# Mutating a minibinder against a Castellaniella META domain-containing protein

Target sequence, possibly a single domain of the protein: MTKILALSSIALLLGACAQVPSAGVSPQAPAALPSAASPALNTDTLVAYEWQLAAAQTADGQAIADLAPGLERRLRVRFDAQSLHVRGGCNALFGAYAVAPGSLQLRGLASTMKACPAPLMRLDQAVSARLKDKVSARVQGSAPNPVLVLTTVDGDVLQWIGEPIPR

Starting minibinder, 84 residues: NNDDNEWEIRSKIVEADGYKFFLFIGPDEDDGKEYWNVLYMALDEKTGDLLEQGSVQYDEPELSDEEQDEIFERVVRRLLKKLQ

Folding the sequences together gives this model.
């Protein structure tokens, strides 16, 4: 019986193998819960990872064609305390951010001025259009590779796999 | 580490005269020519509104940390004059 494979999120926890008689009388049998708690959505979490684009879909689940080169090139974001930096397209992109409950507050992205083939120029534009203002945000999965899920007001979903930054 | 070259950048936040400036500098290359990009955004400190953004290129193969800081100061001074 294979009907339940329609769970849509790429951020699948490895919970499929962890059948758990949970709610123990005592914490001594916490059991193999299906997942660890996800890291919080906060600045400390965001700065700890390089976030690599893993999926980009419209509200109805269709791939976003102009972002497809970002999957191949590993479009990636790094955060510092108050700004974000996007690399992997044509130009470097840079903007201000702040964390709010369940969201990131964004103020658009400044861009360098390099000319590239049209698909890469469209990639930069597609990223900038989706990171121009407030996005809903949550962190799924667990260390060492959590998933940052950003959802635009139009329902476009960008999923970014976190890779720990070497110190 | 090869990934470190892609992220050999500096960023800085400067608050002055009711504005908040977000500044970025990093090296780049095009057709074998090395240069530095500076990106900036100026926000209204009270409202968070974006007031100005842009980029500047510097045709220098090398910039010390001190030279990069001097460039940031120059960019901020220019923005303050423009926004005032």
């Amino acid at each position: 019986m294979t009907k339940i494979l329609a769970l849509s999120s790429i951020a699948l926890l490895l919970g499929a193998c962890a059948q758990v008689p949970s709610a123990g009388v005592s914490p001594q049998a916490p059991a193999a819960l299906p997942s660890a708690a996800s890291p919080a959505l906060n600045t400390d979490t965001l700065v700890a990872y390089e976030w690599q684009l893993a999926a980009a879909q419209t509200a109805d689940g269709q791939a976003i064609a102009d972002l497809a080169p970002g999957l191949e090139r590993r479009l990636r974001v790094r955060f510092d305390a108050q700004s974000l930096h996007v690399r992997g397209g044509c130009n470097a992109l840079f903007g201000a951010y702040a964390v709010a409950p369940g969201s990131l507050q964004l103020r658009g992205l400044a861009s360098t001025m390099k000319a590239c083939p049209a698909p890469l120029m469209r990639l930069d534009q597609a990223v900038s259009a989706r990171l121009k203002d407030k996005v809903s945000a949550r962190v799924q999965g667990s260390a060492p590779n959590p998933v940052l899920v950003l959802t635009t007001v139009d329902g476009d979903v960008l999923q970014w796999i976190g890779e720990p930054i070497p110190r | 580490n090869n990934d470190d070259n892609e992220w050999e950048i500096r960023s800085k936040i400067v608050e002055a005269d009711g504005y908040k400036f977000f500044l970025f500098i990093g090296p780049d290359e095009d057709d074998g020519k090395e240069y530095w990009n500076v990106l900036y955004m100026a926000l209204d400190e009270k409202t968070g509104d974006l007031l100005e953004q842009g980029s500047v290129q510097y045709d220098e193969p090398e910039l010390s940390d001190e030279e990069q800081d001097e460039i940031f100061e120059r960019v901020v001074r220019r923005l303050l004059k423009k926004l005032q």

The site spans target strands carrying Arg76, His85, Arg87 and Phe94 to Ala96, along with loop residues including Asp80, Gln82 and Arg107 to Lys114. The binder meets it with four strands and nearby loops. All structures and outcomes here are computed predictions, untested by experiment.

Each candidate mutates the baseline, meaning the best binder so far. Mutated residues are the binder's, and the partners they contact are the target's.

## 1. Met41→Gln

Problem: What is Met41→Gln likely to do to binding?

Solution: Likely enhance it. On binder strand 3, methionine rests against target Gly95, Arg107 and Gly108. Glutamine keeps the Gly95 contact and hydrogen-bonds to the backbone of Ala96, Arg107 and Gly108, suggesting that an amide suits this exposed main chain. Although binder Glu6 loses its backbone hydrogen bond to target Arg87, this candidate becomes the baseline.

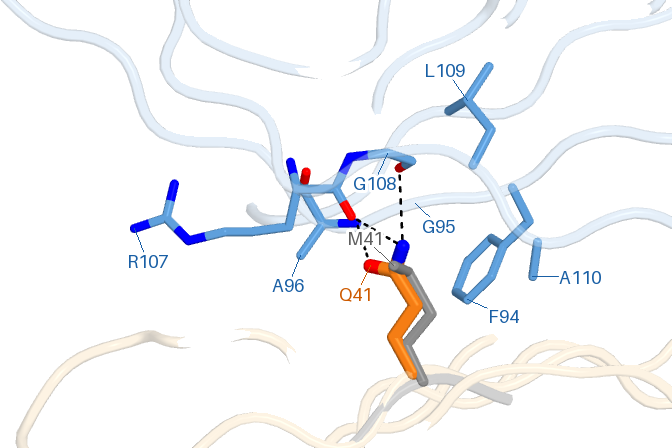
Met41→Gln is shown with the old side chain gray, the new one orange, and target residues including Ala96, Arg107 and Gly108 blue. Dashes in these pictures mark polar contacts in a single prediction; the text goes by what most predictions agree on, which may be fewer bonds.

## 2. Ile9→Leu/Gln41→Tyr

Problem: Is Ile9→Leu/Gln41→Tyr better, worse or the same as the baseline?

Solution: Far worse, by prediction. Tyr41 still bonds to the backbone of target Arg107 and Gly108, but only leans against Ala96. Loop position 9 loses its faint contact with His85 and Arg87, and binder Ser11 its hydrogen bond to target Asp80. The ring may be too bulky, though neither mutation is tested alone.

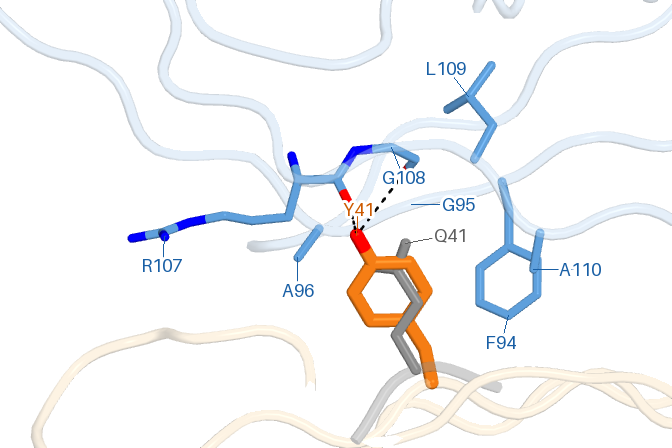
Gln41→Tyr appears beside target Phe94, Ala96, Arg107 and Gly108.

## 3. Leu23→Met

Problem: Does binding get worse or better with Leu23→Met?

Solution: Most likely neither. Either side chain on strand 2 only grazes target Phe94, so there seems little to gain or lose. Leu23 stays.

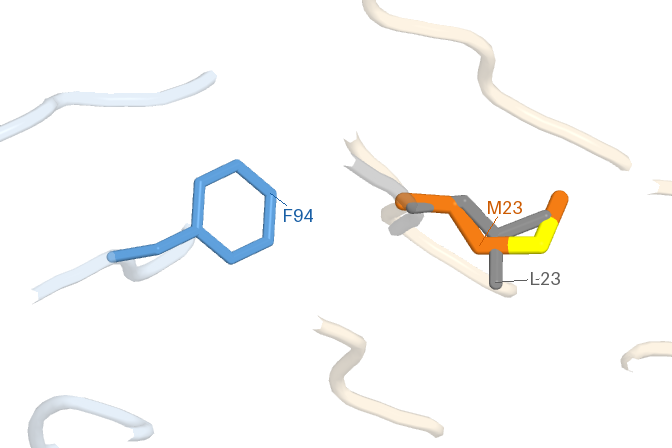
Leu23→Met is drawn with target Phe94.

## 4. Gln53→Phe

Problem: Is Gln53→Phe likely to gain or lose affinity?

Solution: Likely to lose a great deal. On strand 4, Gln53 touches target Ala110 and hydrogen-bonds to the backbone of Leu109 and Ala110. Phenylalanine finds no lasting contact. A large nonpolar ring may fit poorly beside this loop's polar backbone.

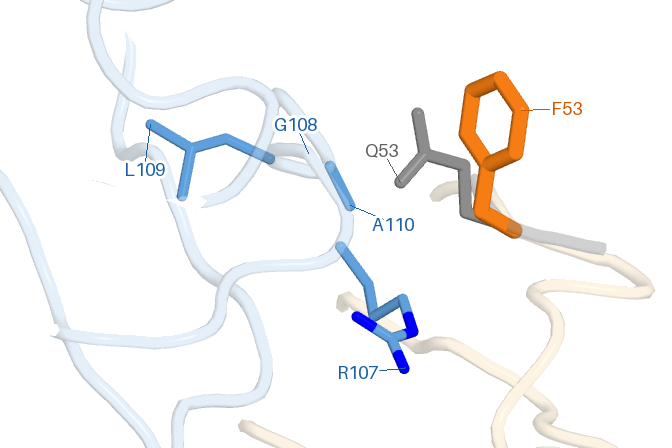
Gln53→Phe appears with target Arg107 to Ala110.

## 5. Phe22→Leu/Gln53→Asn

Problem: How does Phe22→Leu/Gln53→Asn compare with the baseline in affinity?

Solution: It is predicted to fall short. Leu22 on strand 2 keeps the ring's contacts with target Gln82, Phe94 and Ala96 and adds Ser83. The shorter Asn53 bonds to Ala110 but no longer to Leu109. Losing aromatic surface could matter, but the two effects cannot be separated.

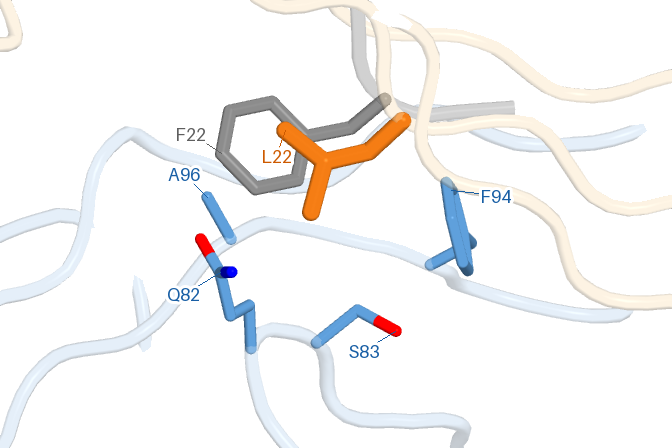
Phe22→Leu is shown among target Gln82, Ser83, Phe94 and Ala96.

## 6. Leu39→Phe

Problem: The claim is that Leu39→Phe improves predicted binding. Agree or disagree?

Solution: Disagree; it is expected to bind far worse. Leu39 on strand 3 nestles among target Ala92, Phe94, Ala110, Ser111 and Thr112. Phenylalanine loses Ala92 and Thr112, and the binder shifts: its Phe22 leaves target Phe94, while its Asp28 and Glu29 lose their bonds to target Lys114. The ring is probably too large for this space.

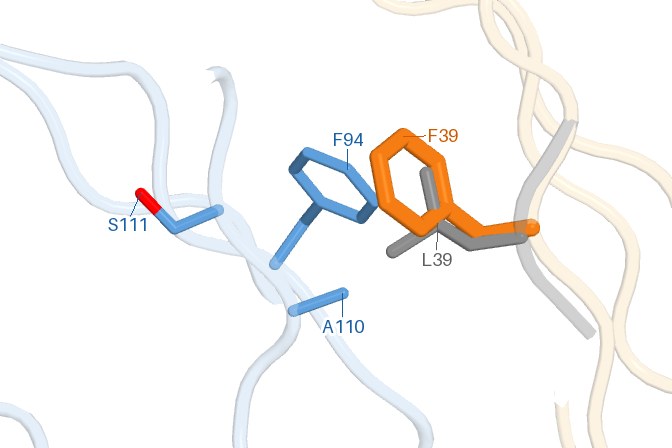
Leu39→Phe appears near target Phe94, Ala110 and Ser111, with the old binder overlaid on the new pose.

## 7. Phe24→Tyr/Leu43→Pro

Problem: What is Phe24→Tyr/Leu43→Pro likely to do to binding?

Solution: Likely nothing. Either ring at position 24, on strand 2, lies against target Phe94. On strand 3, Leu43 brushes Ala96 and Arg107, whereas proline rests on Arg107. Binder Glu6 regains contact with target Arg87, without evident benefit. Neither mutation is kept.

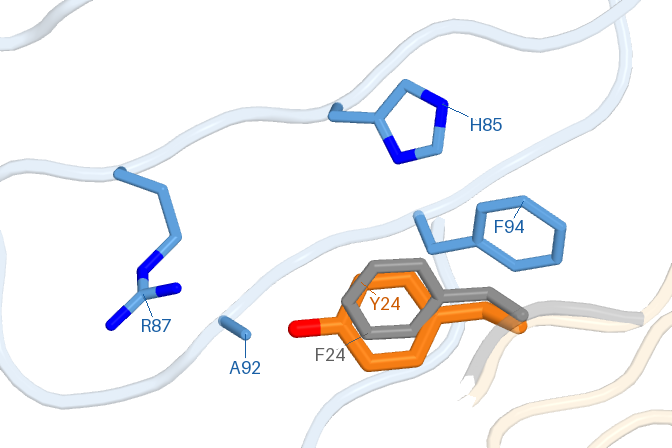
Phe24→Tyr is drawn with target His85, Arg87, Ala92 and Phe94.

## 8. Tyr40→Lys/Gln41→Leu

Problem: Is Tyr40→Lys/Gln41→Leu better, worse or the same for binding?

Solution: Much worse, as modelled. Leu41 touches target Phe94, Gly95 and Ala96, but its side chain cannot make glutamine's hydrogen bonds. Its strand 3 neighbour, position 40, goes from skimming Phe94 and Ala110 to skimming only Ala110. The missing bonds are a plausible cause, though Lys40 may contribute.

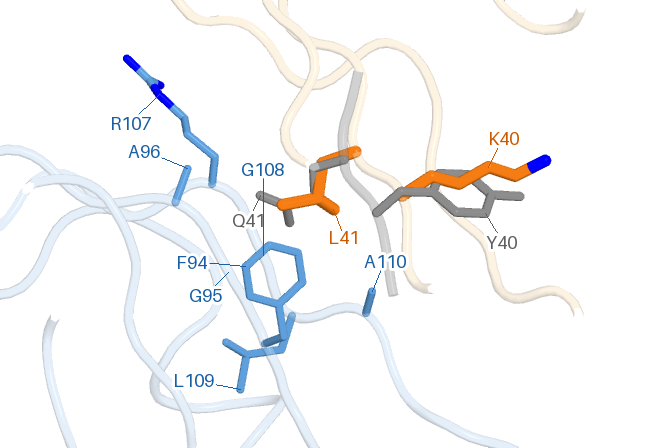
Tyr40→Lys/Gln41→Leu appears with target Phe94 to Ala96 and Arg107 to Ala110.

## 9. Leu39→Asn

Problem: Does Leu39→Asn make binding worse or better?

Solution: Far worse, most likely. Leucine fills the space between target Phe94 and the Ala110 to Thr112 loop; with asparagine, the binder cannot be placed reliably. As the two are similar in size, this spot appears to need a hydrophobic side chain.

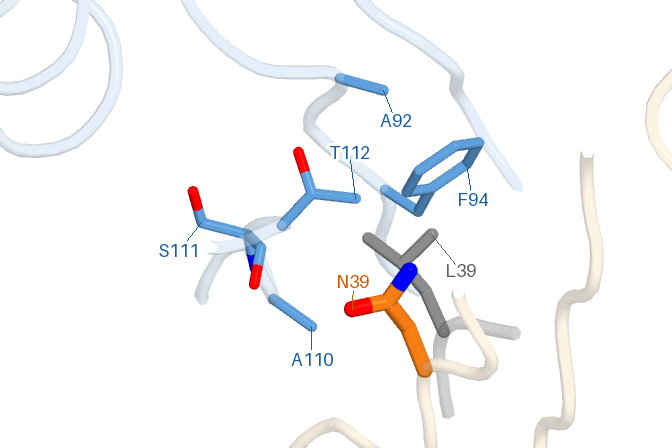
Leu39→Asn is shown with target Ala92, Phe94, Ala110 and Thr112.

## 10. Gln53→Ser

Problem: Should Gln53→Ser be expected to gain or lose affinity?

Solution: Likely neither; affinity probably holds. Serine gives up the bonds to the backbone of target Leu109 and Ala110 and scarcely reaches Ala110. Those bonds therefore look dispensable, which points to bulk or nonpolar character as phenylalanine's problem here. Gln53 stays.

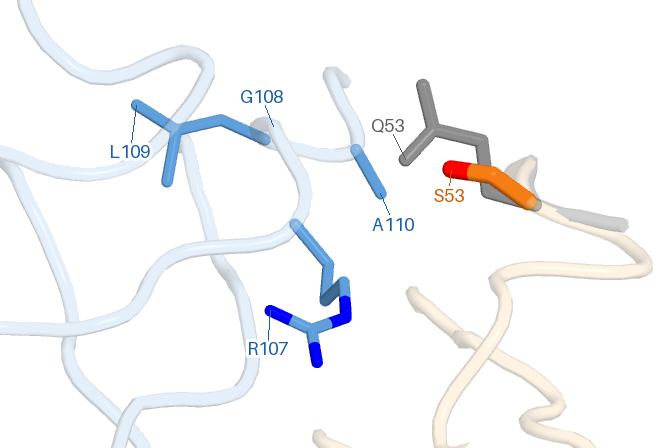
Gln53→Ser is drawn beside target Arg107 to Ala110.

## 11. Glu29→Asp

Problem: How does Glu29→Asp compare with the baseline?

Solution: Its predicted affinity matches closely. This strand 2 residue hydrogen-bonds to target Lys114 through its own backbone, so the bond survives a shorter side chain. The baseline is unchanged.

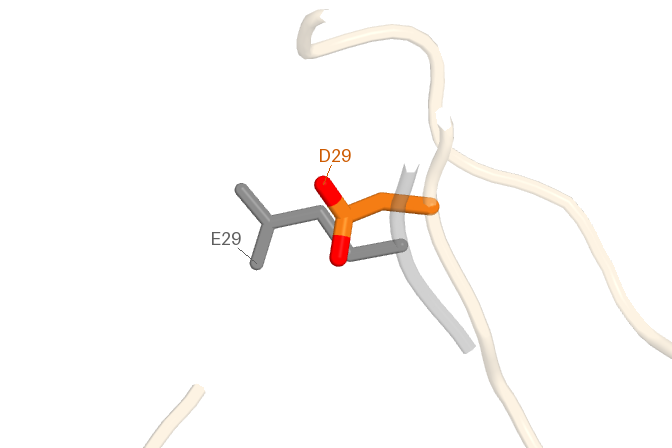
Glu29→Asp is shown with no target residue near enough to draw.

## 12. Glu6→Trp/Phe24→Glu

Problem: The claim is that Glu6→Trp/Phe24→Glu improves predicted binding. Agree or disagree?

Solution: Agree; it is expected to bind better. In the baseline, loop residue Glu6 has no stable partner, whereas tryptophan lies against target Arg76 and Arg87. Glu24 keeps phenylalanine's contact with Phe94, and adds a hydrogen bond to His85 and a salt bridge to Arg87. Aromatic rings and carboxylates both pair well with arginine, so either mutation or both may be responsible. Both enter the baseline.

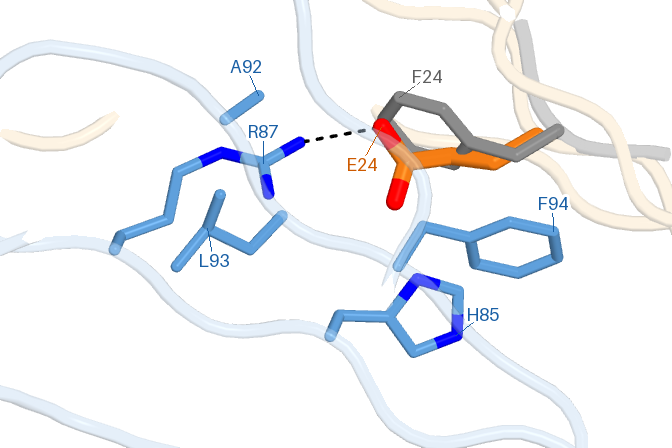
Phe24→Glu appears with target His85, Arg87 and Phe94.

## 13. Asp49→Leu

Problem: What is Asp49→Leu likely to do to binding?

Solution: Likely nothing. This loop aspartate only brushes target Arg107, and leucine makes no steady contact, so the position seems peripheral. Asp49 stays.

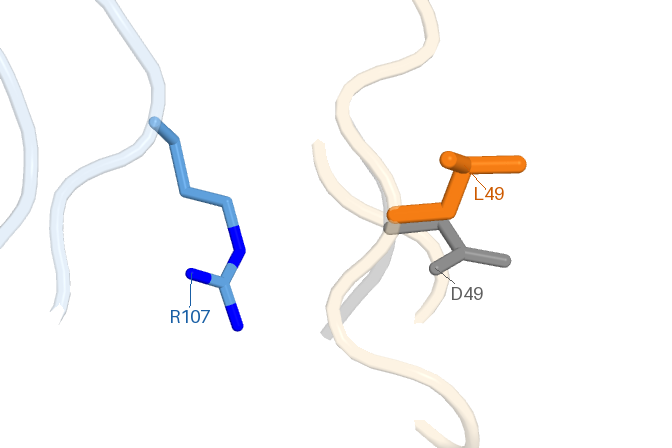
Asp49→Leu is drawn with target Arg107.

## 14. Glu24→Thr/Leu39→Tyr

Problem: Is Glu24→Thr/Leu39→Tyr better, worse or the same as the baseline?

Solution: Far worse, by prediction, with no dependable arrangement of the complex. Threonine lacks the charge for Glu24's salt bridge to target Arg87, and tyrosine puts a ring where Leu39 fits against Phe94. The result echoes Leu39→Phe, though both mutations may contribute.

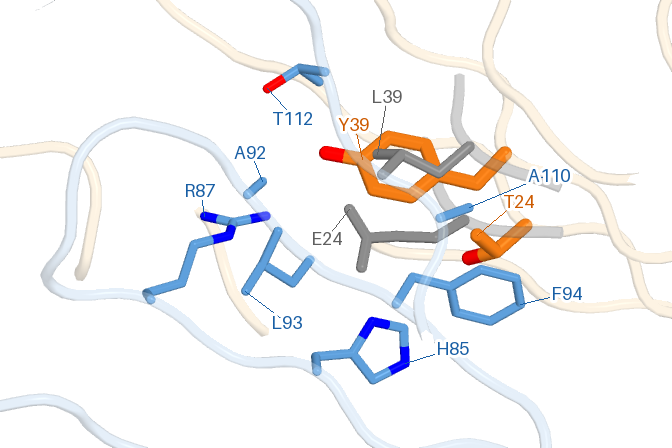
Glu24→Thr/Leu39→Tyr is shown with target His85, Arg87, Phe94 and Thr112.

## 15. Asp3→Ala/Ser55→Gln

Problem: Does binding get worse or better with Asp3→Ala/Ser55→Gln?

Solution: Most likely neither. Loop position 3 has no regular partner before or after. On strand 4, Gln55 keeps serine's contact with target Thr112 but drops its bond to the Ser111 backbone, and binder Gln53 loses its bond to target Ala110. This strand's hydrogen bonds again seem expendable. Neither mutation is kept.

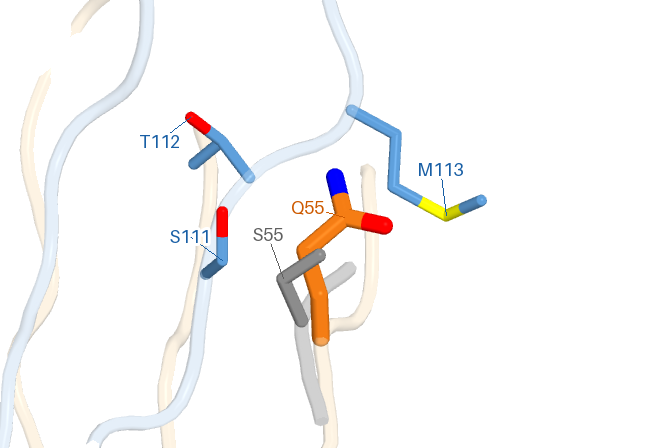
Ser55→Gln appears beside target Ser111, Thr112 and Met113.

## 16. Phe22→Tyr

Problem: Is Phe22→Tyr likely to gain or lose affinity?

Solution: Likely neither. Tyrosine preserves the ring's contacts with target Gln82, Phe94 and Ala96, and its hydroxyl adds no bond to the target. A salt bridge appears between binder Asp3 and target Arg76, without evident benefit. Phe22 stays.

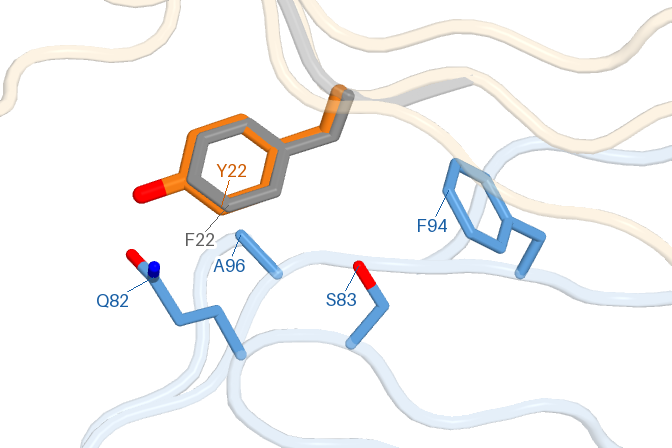
Phe22→Tyr is drawn among target Gln82, Ser83, Phe94 and Ala96.

## 17. Asp49→Glu

Problem: How does Asp49→Glu compare with the baseline in affinity?

Solution: The prediction is a close match. Despite its longer reach, glutamate fails to turn aspartate's glancing contact with target Arg107 into a lasting one. The baseline stands.

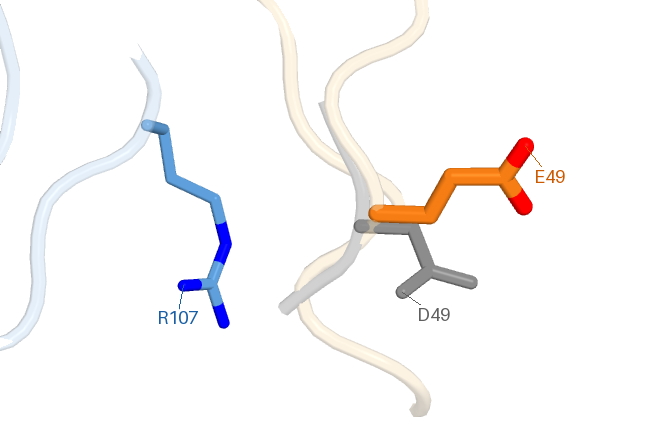
Asp49→Glu is shown with target Arg107.

## What the target wants

The best design is candidate 12, which differs from the start by Glu6→Trp/Phe24→Glu/Met41→Gln. It is predicted to bind far better than the start, with a confidently modelled interface.

Final sequence: NNDDNWWEIRSKIVEADGYKFFLEIGPDEDDGKEYWNVLYQALDEKTGDLLEQGSVQYDEPELSDEEQDEIFERVVRRLLKKLQ

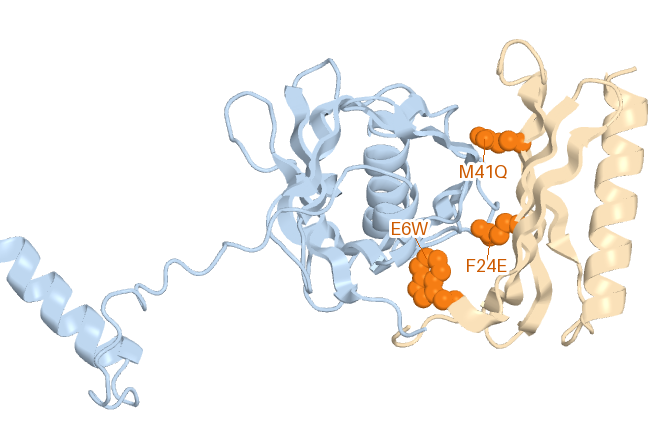
The final complex shows the target in pale blue and the binder in pale orange, with side chains that differ from the start as orange spheres.

The predictions favor a medium-sized hydrophobic side chain at binder position 39, where leucine fits between target Phe94 and the neighbouring loop. At 41 they favor glutamine, whose amide meets the backbone of target Ala96, Arg107 and Gly108. Binder Trp6 and Glu24, assessed only as a pair, suit the target's Arg76, His85 and Arg87 patch. At binder position 22, phenylalanine and tyrosine serve about equally.

The predictions disfavor aromatic rings or a polar asparagine at 39, and phenylalanine at 53. Tyrosine or leucine at 41 and leucine at 22 are also suspect, though each comes with a second mutation. The substitutions tried at binder positions 3, 23, 29, 43, 49 and 55 make little predicted difference.